# Side-chain replacements in a minibinder for a Citrus beta helix protein

The target is a right-handed beta helix domain-containing protein from Citrus, possibly just one domain of it.

Target sequence: MLSLSSLLQSHFRIHGGSLRASDDFSGNGHLIELRSSSSSSLYEYITLKELMLDSNFRGGGIAIINSIRTTVDNCYISHFTTAGISIQDGHETYIRNSFIGQHINIGGDDREKDFSGIGINITGNDNAVTDVVIFSASIGVMVQGQANMLTGL

Starting minibinder: DSLGNKFSLKINFAEGSAEGFRLEGFEKAAEEFEKIVNFAKKHPKASITLKIEIEGEDATATLKIKGEASEEEKKKAKEAAKAMAREMAREN

Co-folded model of the target and the binder:
Amino acid sequence: MLSLSSLLQSHFRIHGGSLRASDDFSGNGHLIELRSSSSSSLYEYITLKELMLDSNFRGGGIAIINSIRTTVDNCYISHFTTAGISIQDGHETYIRNSFIGQHINIGGDDREKDFSGIGINITGNDNAVTDVVIFSASIGVMVQGQANMLTGL
Amino acid sequence: DSLGNKFSLKINFAEGSAEGFRLEGFEKAAEEFEKIVNFAKKHPKASITLKIEIEGEDATATLKIKGEASEEEKKKAKEAAKAMAREMAREN
Repeated sequence: MLSLSSLLQSHFRIHGGSLRASDDFSGNGHLIELRSSSSSSLYEYITLKELMLDSNFRGGGIAIINSIRTTVDNCYISHFTTAGISIQDGHETYIRNSFIGQHINIGGDDREKDFSGIGINITGNDNAVTDVVIFSASIGVMVQGQANMLTGL
Repeated sequence: DSLGNKFSLKINFAEGSAEGFRLEGFEKAAEEFEKIVNFAKKHPKASITLKIEIEGEDATATLKIKGEASEEEKKKAKEAAKAMAREMAREN
């Protein structure tokens, strides 16, 4: 059965392009942050797709907080210290077709941030991660909550 | 209220990385977003943070620009950010 919500067009979509954190980026933020104070649906069906995000070892890529029906699709997210993608209190949030990890410099010796961070960090219910590649993170995927699905990892 | 349907979007356009960004779904907001992206493309050494906050019917935008650009161009980009926020709030 297709749910009506899965057939609805995104409320808005951000796609294409690349971001690289500056050397003075705070380290406590993400390159793209979506936050709602309520899961009551005013800001649902948001899509972030076809993005290249390089946190330059100064924070995270994408943070999605207290949101419903947000999709991260076909993104390349690298060099995070906190999380490549952080979903906090997510509901029906989907991550798919993406590459998330660190490019390790073999021979780099003060790269203590190599193998750092969490590739995908999820709290919440009914979220899904499908067909992603996670590489060279300290923790690949962390999930807390019920009815979350991980497939094609 | 302190939790009353607040929404925020923050995008950090750092060091010439804005090329190719597009917004769809909010026709008029997308027009204003394109102006901000074009500003970022013209100033690849500038660090630009767009923050949009919507709380109920109130919409605010902050465009923080770190780097060299004329005051006229900065003003136009900041006006586009404000317009973008208003259109996003209107579509809700």

All structures and binding effects here are computed predictions, and none has been measured.

## Phenylalanine 13 to methionine, glutamate 15 to alanine

These two binder replacements are predicted to be tolerated, leaving the ranking about the same. Met13 settles against the target's Leu19, which Phe13 only grazes, while Ala15 gives up the glutamate's contact with target Ser22. The gains and losses may cancel. Only a higher-ranking variant is carried forward, so the starting sequence remains the working design.

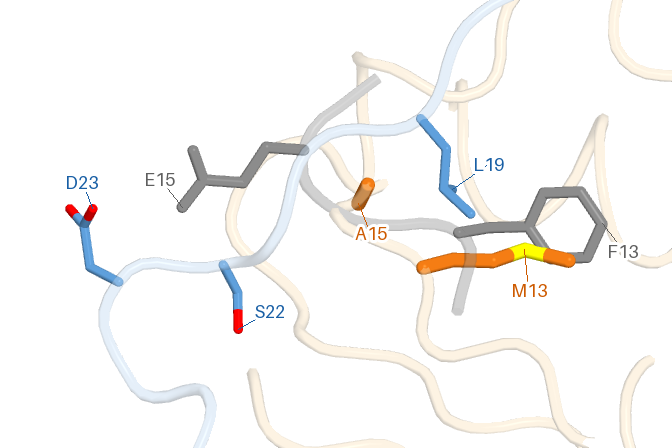
Glu15 to Ala and Phe13 to Met near target Leu19, Ser22 and Asp23, with old side chains gray, new ones orange and target residues blue. Throughout, dashed lines are the polar contacts of just the one model drawn; the text goes by what most predictions agree on, which may be fewer bonds.

## Isoleucine 11 to tyrosine, phenylalanine 21 to arginine

Predicted binding is sharply reduced, and the variant cannot be placed reliably. The binder's Phe21 lies in a loop against target residues Gly16 to Leu19 and Leu51, a largely nonpolar patch that probably suits a charge poorly. Tyrosine also adds bulk in the binder's first strand, where Ile11 skims target Ile14, Leu19 and Leu31.

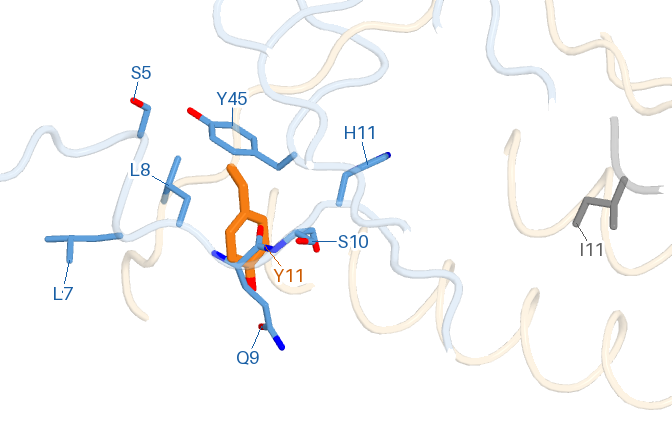
Ile11 to Tyr, laid onto the earlier pose, with target residues including Leu7, Leu8 and Tyr45.

## Lysine 10 to histidine

On its own, this replacement is predicted to be damaging. The binder's Lys10 pairs its backbone with target Glu33 and rests its side chain against that residue. The variant's pose is uncertain, but a shorter, mostly neutral histidine plausibly makes a poorer neighbor for the acid.

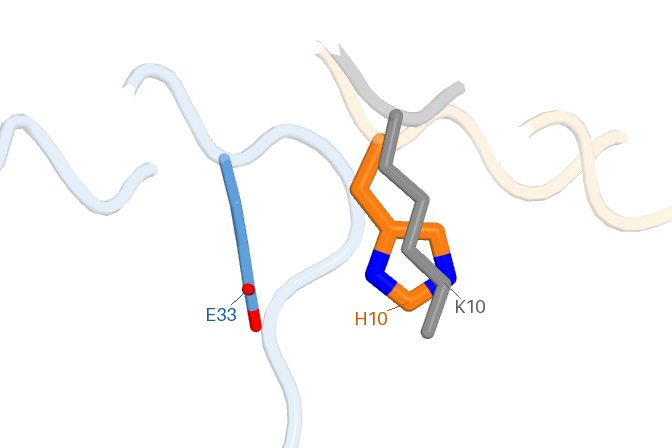
Lys10 to His beside target Glu33.

## Serine 47 to tyrosine, lysine 66 to tyrosine

This variant ranks lower and has no dependable pose. The binder's Lys66 forms a salt bridge with target Asp24, which tyrosine cannot reproduce. Ser47 only brushes target Ser22, and a large ring there could contribute to the loss too.

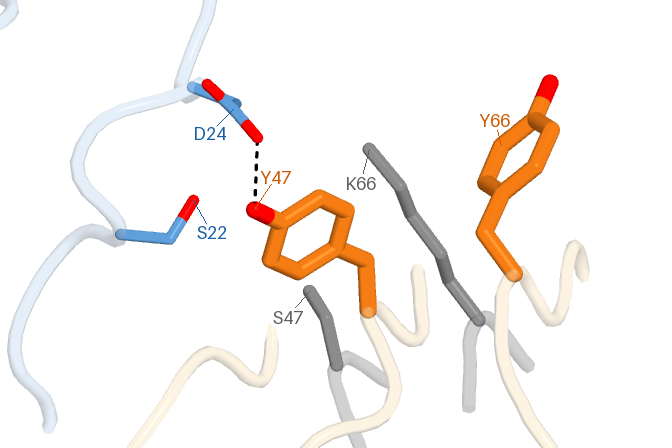
Ser47 to Tyr and Lys66 to Tyr near target Ser22 and Asp24.

## Phenylalanine 21 to asparagine, leucine 23 to tyrosine

The pair is predicted to bind far more weakly, with no clear placement on the target. Asparagine puts a small polar group where the binder's ring meets target Leu19 and Leu51. Tyrosine brings a hydroxyl to the second strand, where Leu23 touches target Phe12. Both may disturb nonpolar packing.

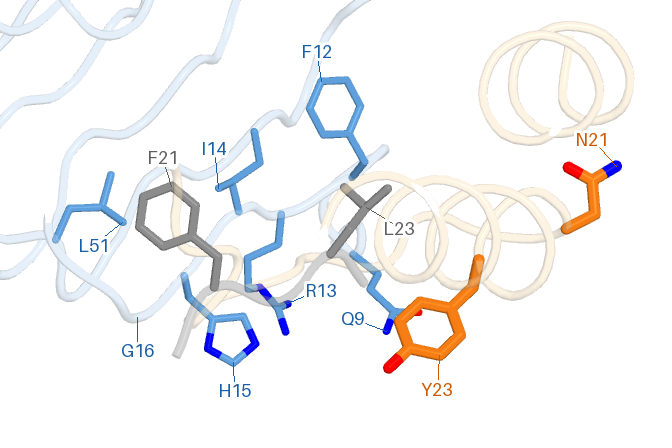
Phe21 to Asn and Leu23 to Tyr, laid onto the earlier pose, with target residues including Phe12, Ile14 and Leu51.

## Lysine 6 to glutamate, leucine 9 to tryptophan

Predicted binding is reduced, and the geometry becomes uncertain. The binder's Leu9 fits against target Ile14 and Leu34, where tryptophan may be too large. Lys6 hydrogen-bonds to target Ser37 through its backbone, which glutamate could also do, though the charge reversal may have its own cost.

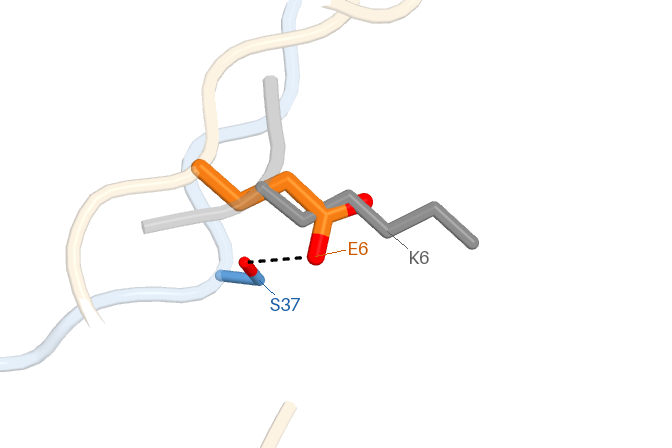
Lys6 to Glu beside target Ser37.

## Isoleucine 11 to threonine, glutamate 15 to isoleucine

Together these rank lower, without a trustworthy pose. Threonine brings a hydroxyl near target Ile14, Leu19 and Leu31, while isoleucine makes the binder's loop greasier beside target Ser22. Either could be a mismatch in polarity.

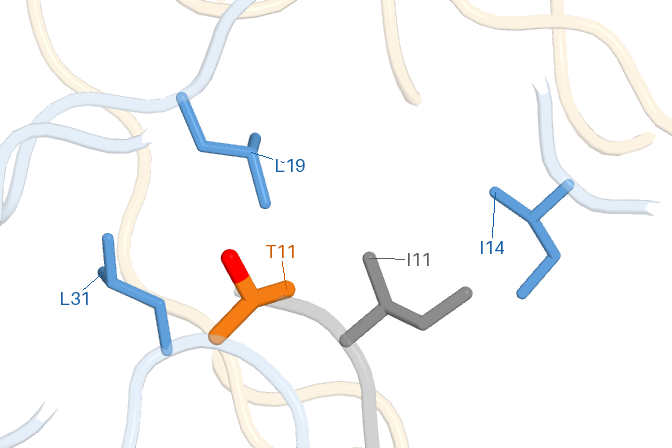
Ile11 to Thr near target Ile14, Leu19 and Leu31.

## Phenylalanine 7 to threonine, phenylalanine 21 to tyrosine

The variant is predicted to bind more weakly, and its position is unresolved. The binder's Phe7 nestles among target Phe12, Leu34, Tyr43 and Ile46, a cluster that threonine is probably too small to fill. Tyr21 keeps its ring but adds a polar tip at another nonpolar patch.

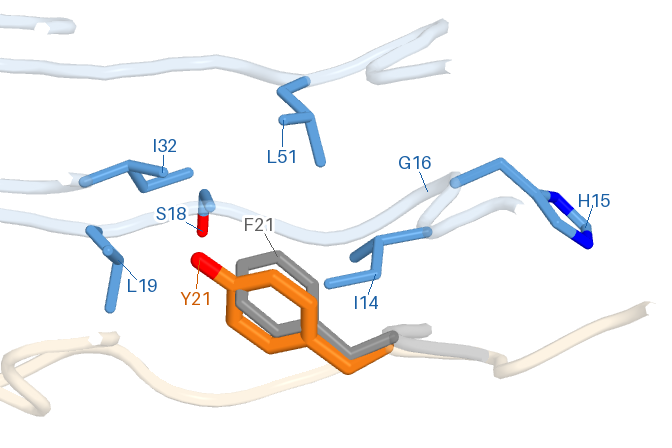
Phe21 to Tyr with target residues including Ile14, Leu19, Ile32 and Leu51.

## Glycine 4 to serine, leucine 23 to phenylalanine

This combination is predicted to be advantageous and becomes the working design. The binder's Phe23 keeps leucine's contact with target Phe12 and also reaches Ile14, suggesting that the ring covers this hydrophobic surface more fully. Ser4 makes a backbone hydrogen bond to target Ser37, which glycine hardly meets. Elsewhere, binder Phe13 closes onto target Leu19. Either replacement, or both, could account for the gain.

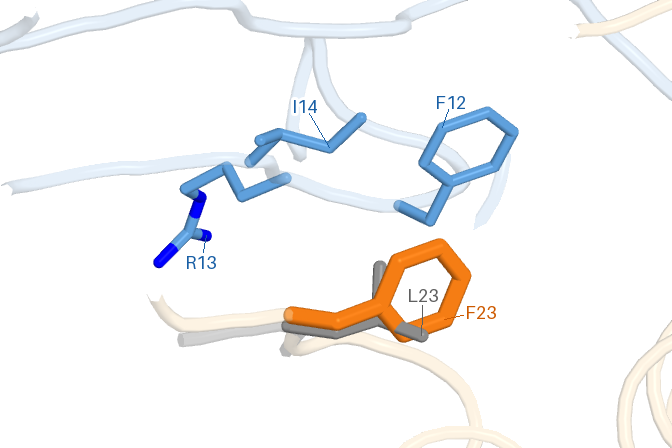
Leu23 to Phe near target Phe12, Arg13 and Ile14.

## Isoleucine 11 to leucine, phenylalanine 23 to leucine

The variant ranks lower than the new working design. The binder's Leu11 gains a contact with target Ile32, but Leu23 falls short of target Ile14 and touches only Phe12. Binder Met88 also loses a backbone hydrogen bond to target Tyr43. These losses appear to outweigh the gain.

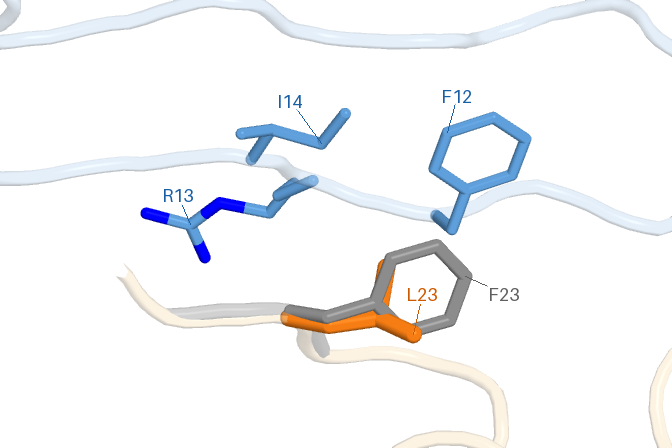
Phe23 to Leu near target Phe12, Arg13 and Ile14.

## Isoleucine 11 to valine, phenylalanine 23 to glycine

Predicted binding is reduced. Gly23 pairs its backbone with target Arg13 but has no side chain to cover Phe12 and Ile14, and Val11 remains at the fringe of the interface. Binder Leu9 loses target Ile14 and binder Glu24 loses its hydrogen bond to target His15, suggesting wider loosening.

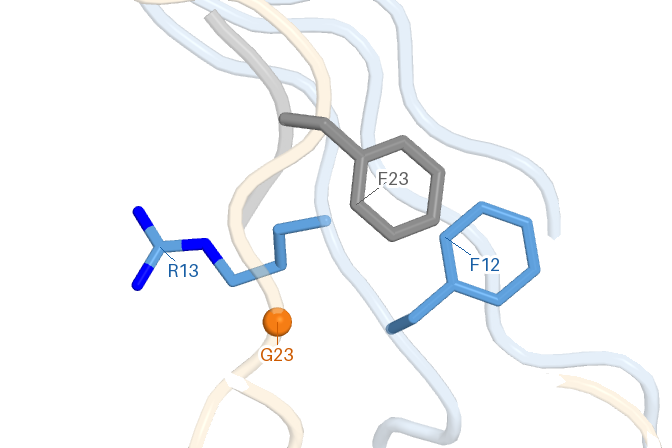
Phe23 to Gly near target Phe12 and Arg13, with the old binder laid onto the new pose.

## Phenylalanine 13 to tyrosine, phenylalanine 23 to leucine

These replacements are predicted to be damaging. Tyr13 preserves the contact with target Leu19, while Leu23 again misses target Ile14 and the bond from binder Met88 to target Tyr43 disappears. The recurring pattern points toward the ring at 23, although leucine is never restored alone.

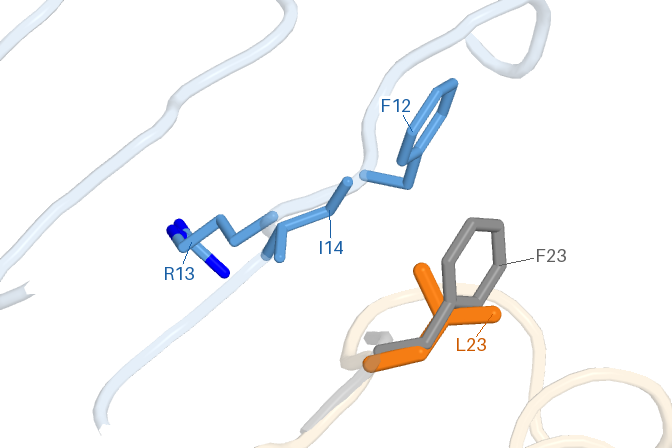
Phe23 to Leu beside target Phe12, Arg13 and Ile14.

## Serine 8 to glycine, phenylalanine 13 to glutamate

This variant ranks far lower, and no convincing complex emerges. The binder's Ser8 pairs backbone to backbone with target Arg35, and a flexible glycine may destabilize that strand. Glutamate, meanwhile, substitutes a charge for the ring lying against target Leu19.

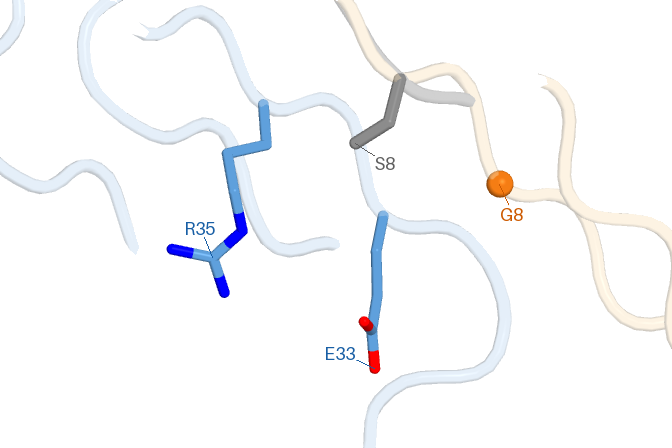
Ser8 to Gly, laid onto the earlier pose, near target Glu33 and Arg35.

## Phenylalanine 23 to tyrosine, isoleucine 54 to valine

Weaker binding is predicted. Tyr23 holds target Phe12 but loses Ile14, perhaps because its hydroxyl shifts the ring, and the shorter Val54 no longer rests steadily on target Tyr43. Binder Phe26 also lets go of target Phe12. New contacts elsewhere, including backbone pairing between binder Glu19 and target Ser18, do not make up the difference.

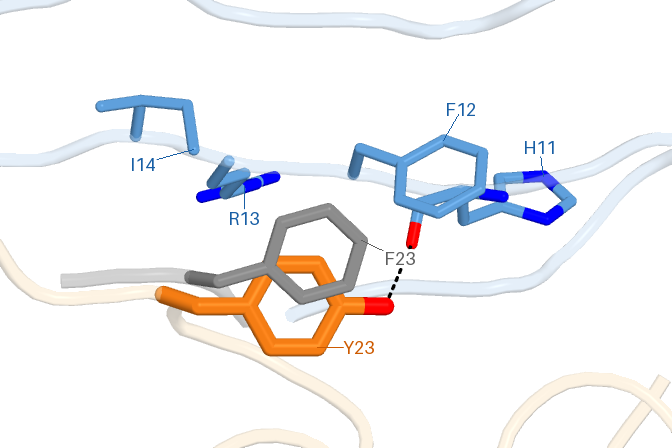
Phe23 to Tyr near target His11, Phe12, Arg13 and Ile14.

## Lysine 10 to alanine, arginine 22 to proline

The pair is predicted to be severely damaging and leaves the pose in doubt. The binder's Arg22 pairs with the backbone of target His15, and proline lacks the amide hydrogen that such pairing uses. Alanine removes the long, positive side chain beside target Glu33, so both strands may suffer.

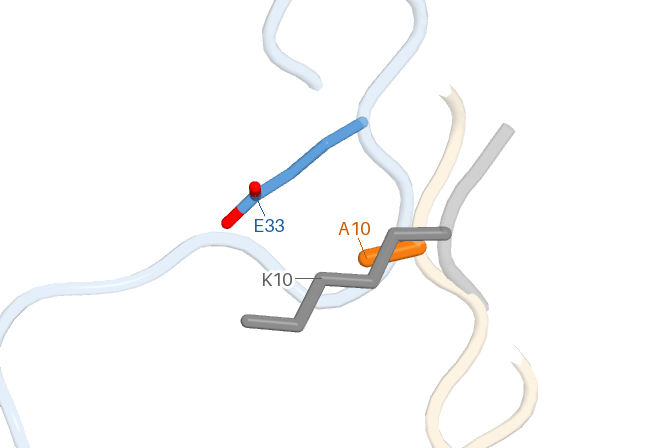
Lys10 to Ala, laid onto the earlier pose, beside target Glu33.

## Glutamate 19 to aspartate, arginine 22 to histidine

Predicted binding is improved, and both replacements join the working design. The binder's His22 keeps arginine's backbone pairing and side-chain contact with target His15. Asp19, like the glutamate, only skims target Gly17 and Ser18. The contacts do not explain the improvement.

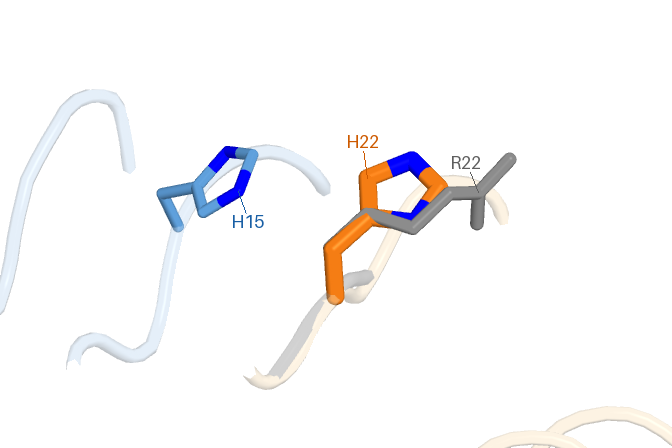
Arg22 to His beside target His15.

## Lysine 10 to arginine, glycine 25 to serine

This variant is predicted to bind much more weakly, with no reliable pose. Arginine keeps the positive charge beside target Glu33, but its broader tip may fit less well. The binder's Gly25 sits in a loop near target His11 and Phe12, and may need a backbone shape that serine disfavors.

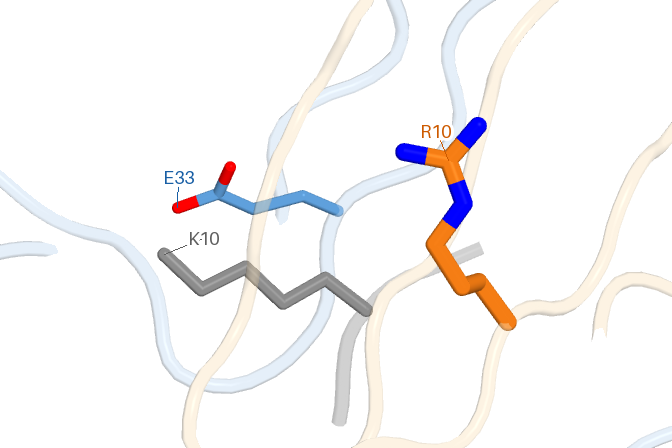
Lys10 to Arg, laid onto the earlier pose, beside target Glu33.

## Phenylalanine 21 to methionine

This single replacement ranks higher and enters the working design. Met21 retains the ring's contacts with target Ile14, Gly17 and Leu19 but gives up Leu51, so added contact is not the explanation. Methionine may adapt to the patch more easily while staying nonpolar, unlike the arginine, asparagine and tyrosine tried here.

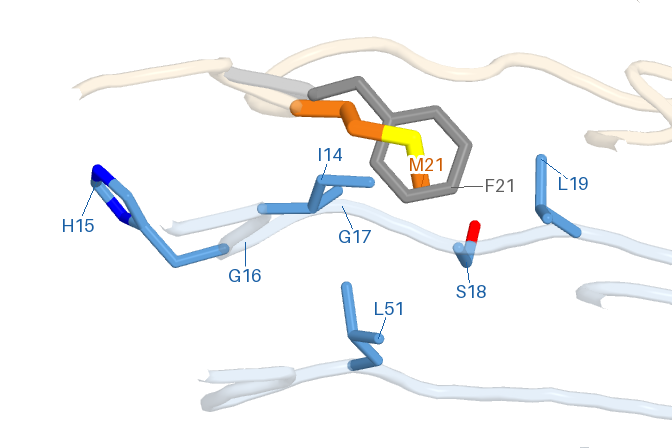
Phe21 to Met with target residues including Ile14, Gly17, Leu19 and Leu51.

## What the predictions favor

The best design overall carries Ser4, Asp19, Met21, His22 and Phe23. It ranks far higher than the start, and its interface is modelled with confidence.

Final minibinder: DSLSNKFSLKINFAEGSADGMHFEGFEKAAEEFEKIVNFAKKHPKASITLKIEIEGEDATATLKIKGEASEEEKKKAKEAAKAMAREMAREN

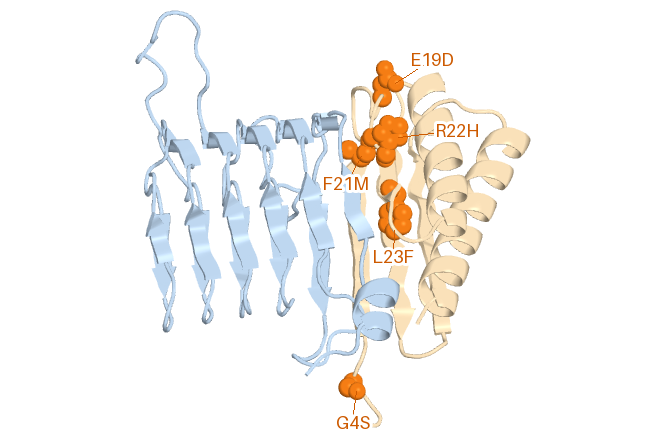
The final complex, with the target pale blue, the binder pale orange and side chains that differ from the start as orange spheres.

The predictions favor a binder that pairs two strands with the target's backbone. Binder positions 6, 8, 10 and 12 follow target Ser37, Arg35, Glu33 and Leu31, while positions 22 and 24 meet target His15 and Arg13.

The favored hydrophobic side chains include Phe7 in the cluster around target Leu34, Leu9 against target Ile14 and Leu34, and Phe13 against target Leu19. Flexible Met21 suits the patch at target Ile14 and Leu19, Phe23 spans target Phe12 and Ile14, and Ile54 meets target Tyr43.

Among polar residues, the predictions favor lysine at 10 beside target Glu33. The best design also sets His22 against target His15, and keeps salt bridges from Glu24 to target Arg13 and from Lys66 to target Asp24.

They disfavor glycine or proline in the pairing strands, polar groups at binder positions 21 and 23, a charge at 13, a small residue at 7 and extra bulk at 9. These cautions come from paired replacements, so they are less certain than the predicted preferences for lysine over histidine at 10 and methionine over phenylalanine at 21.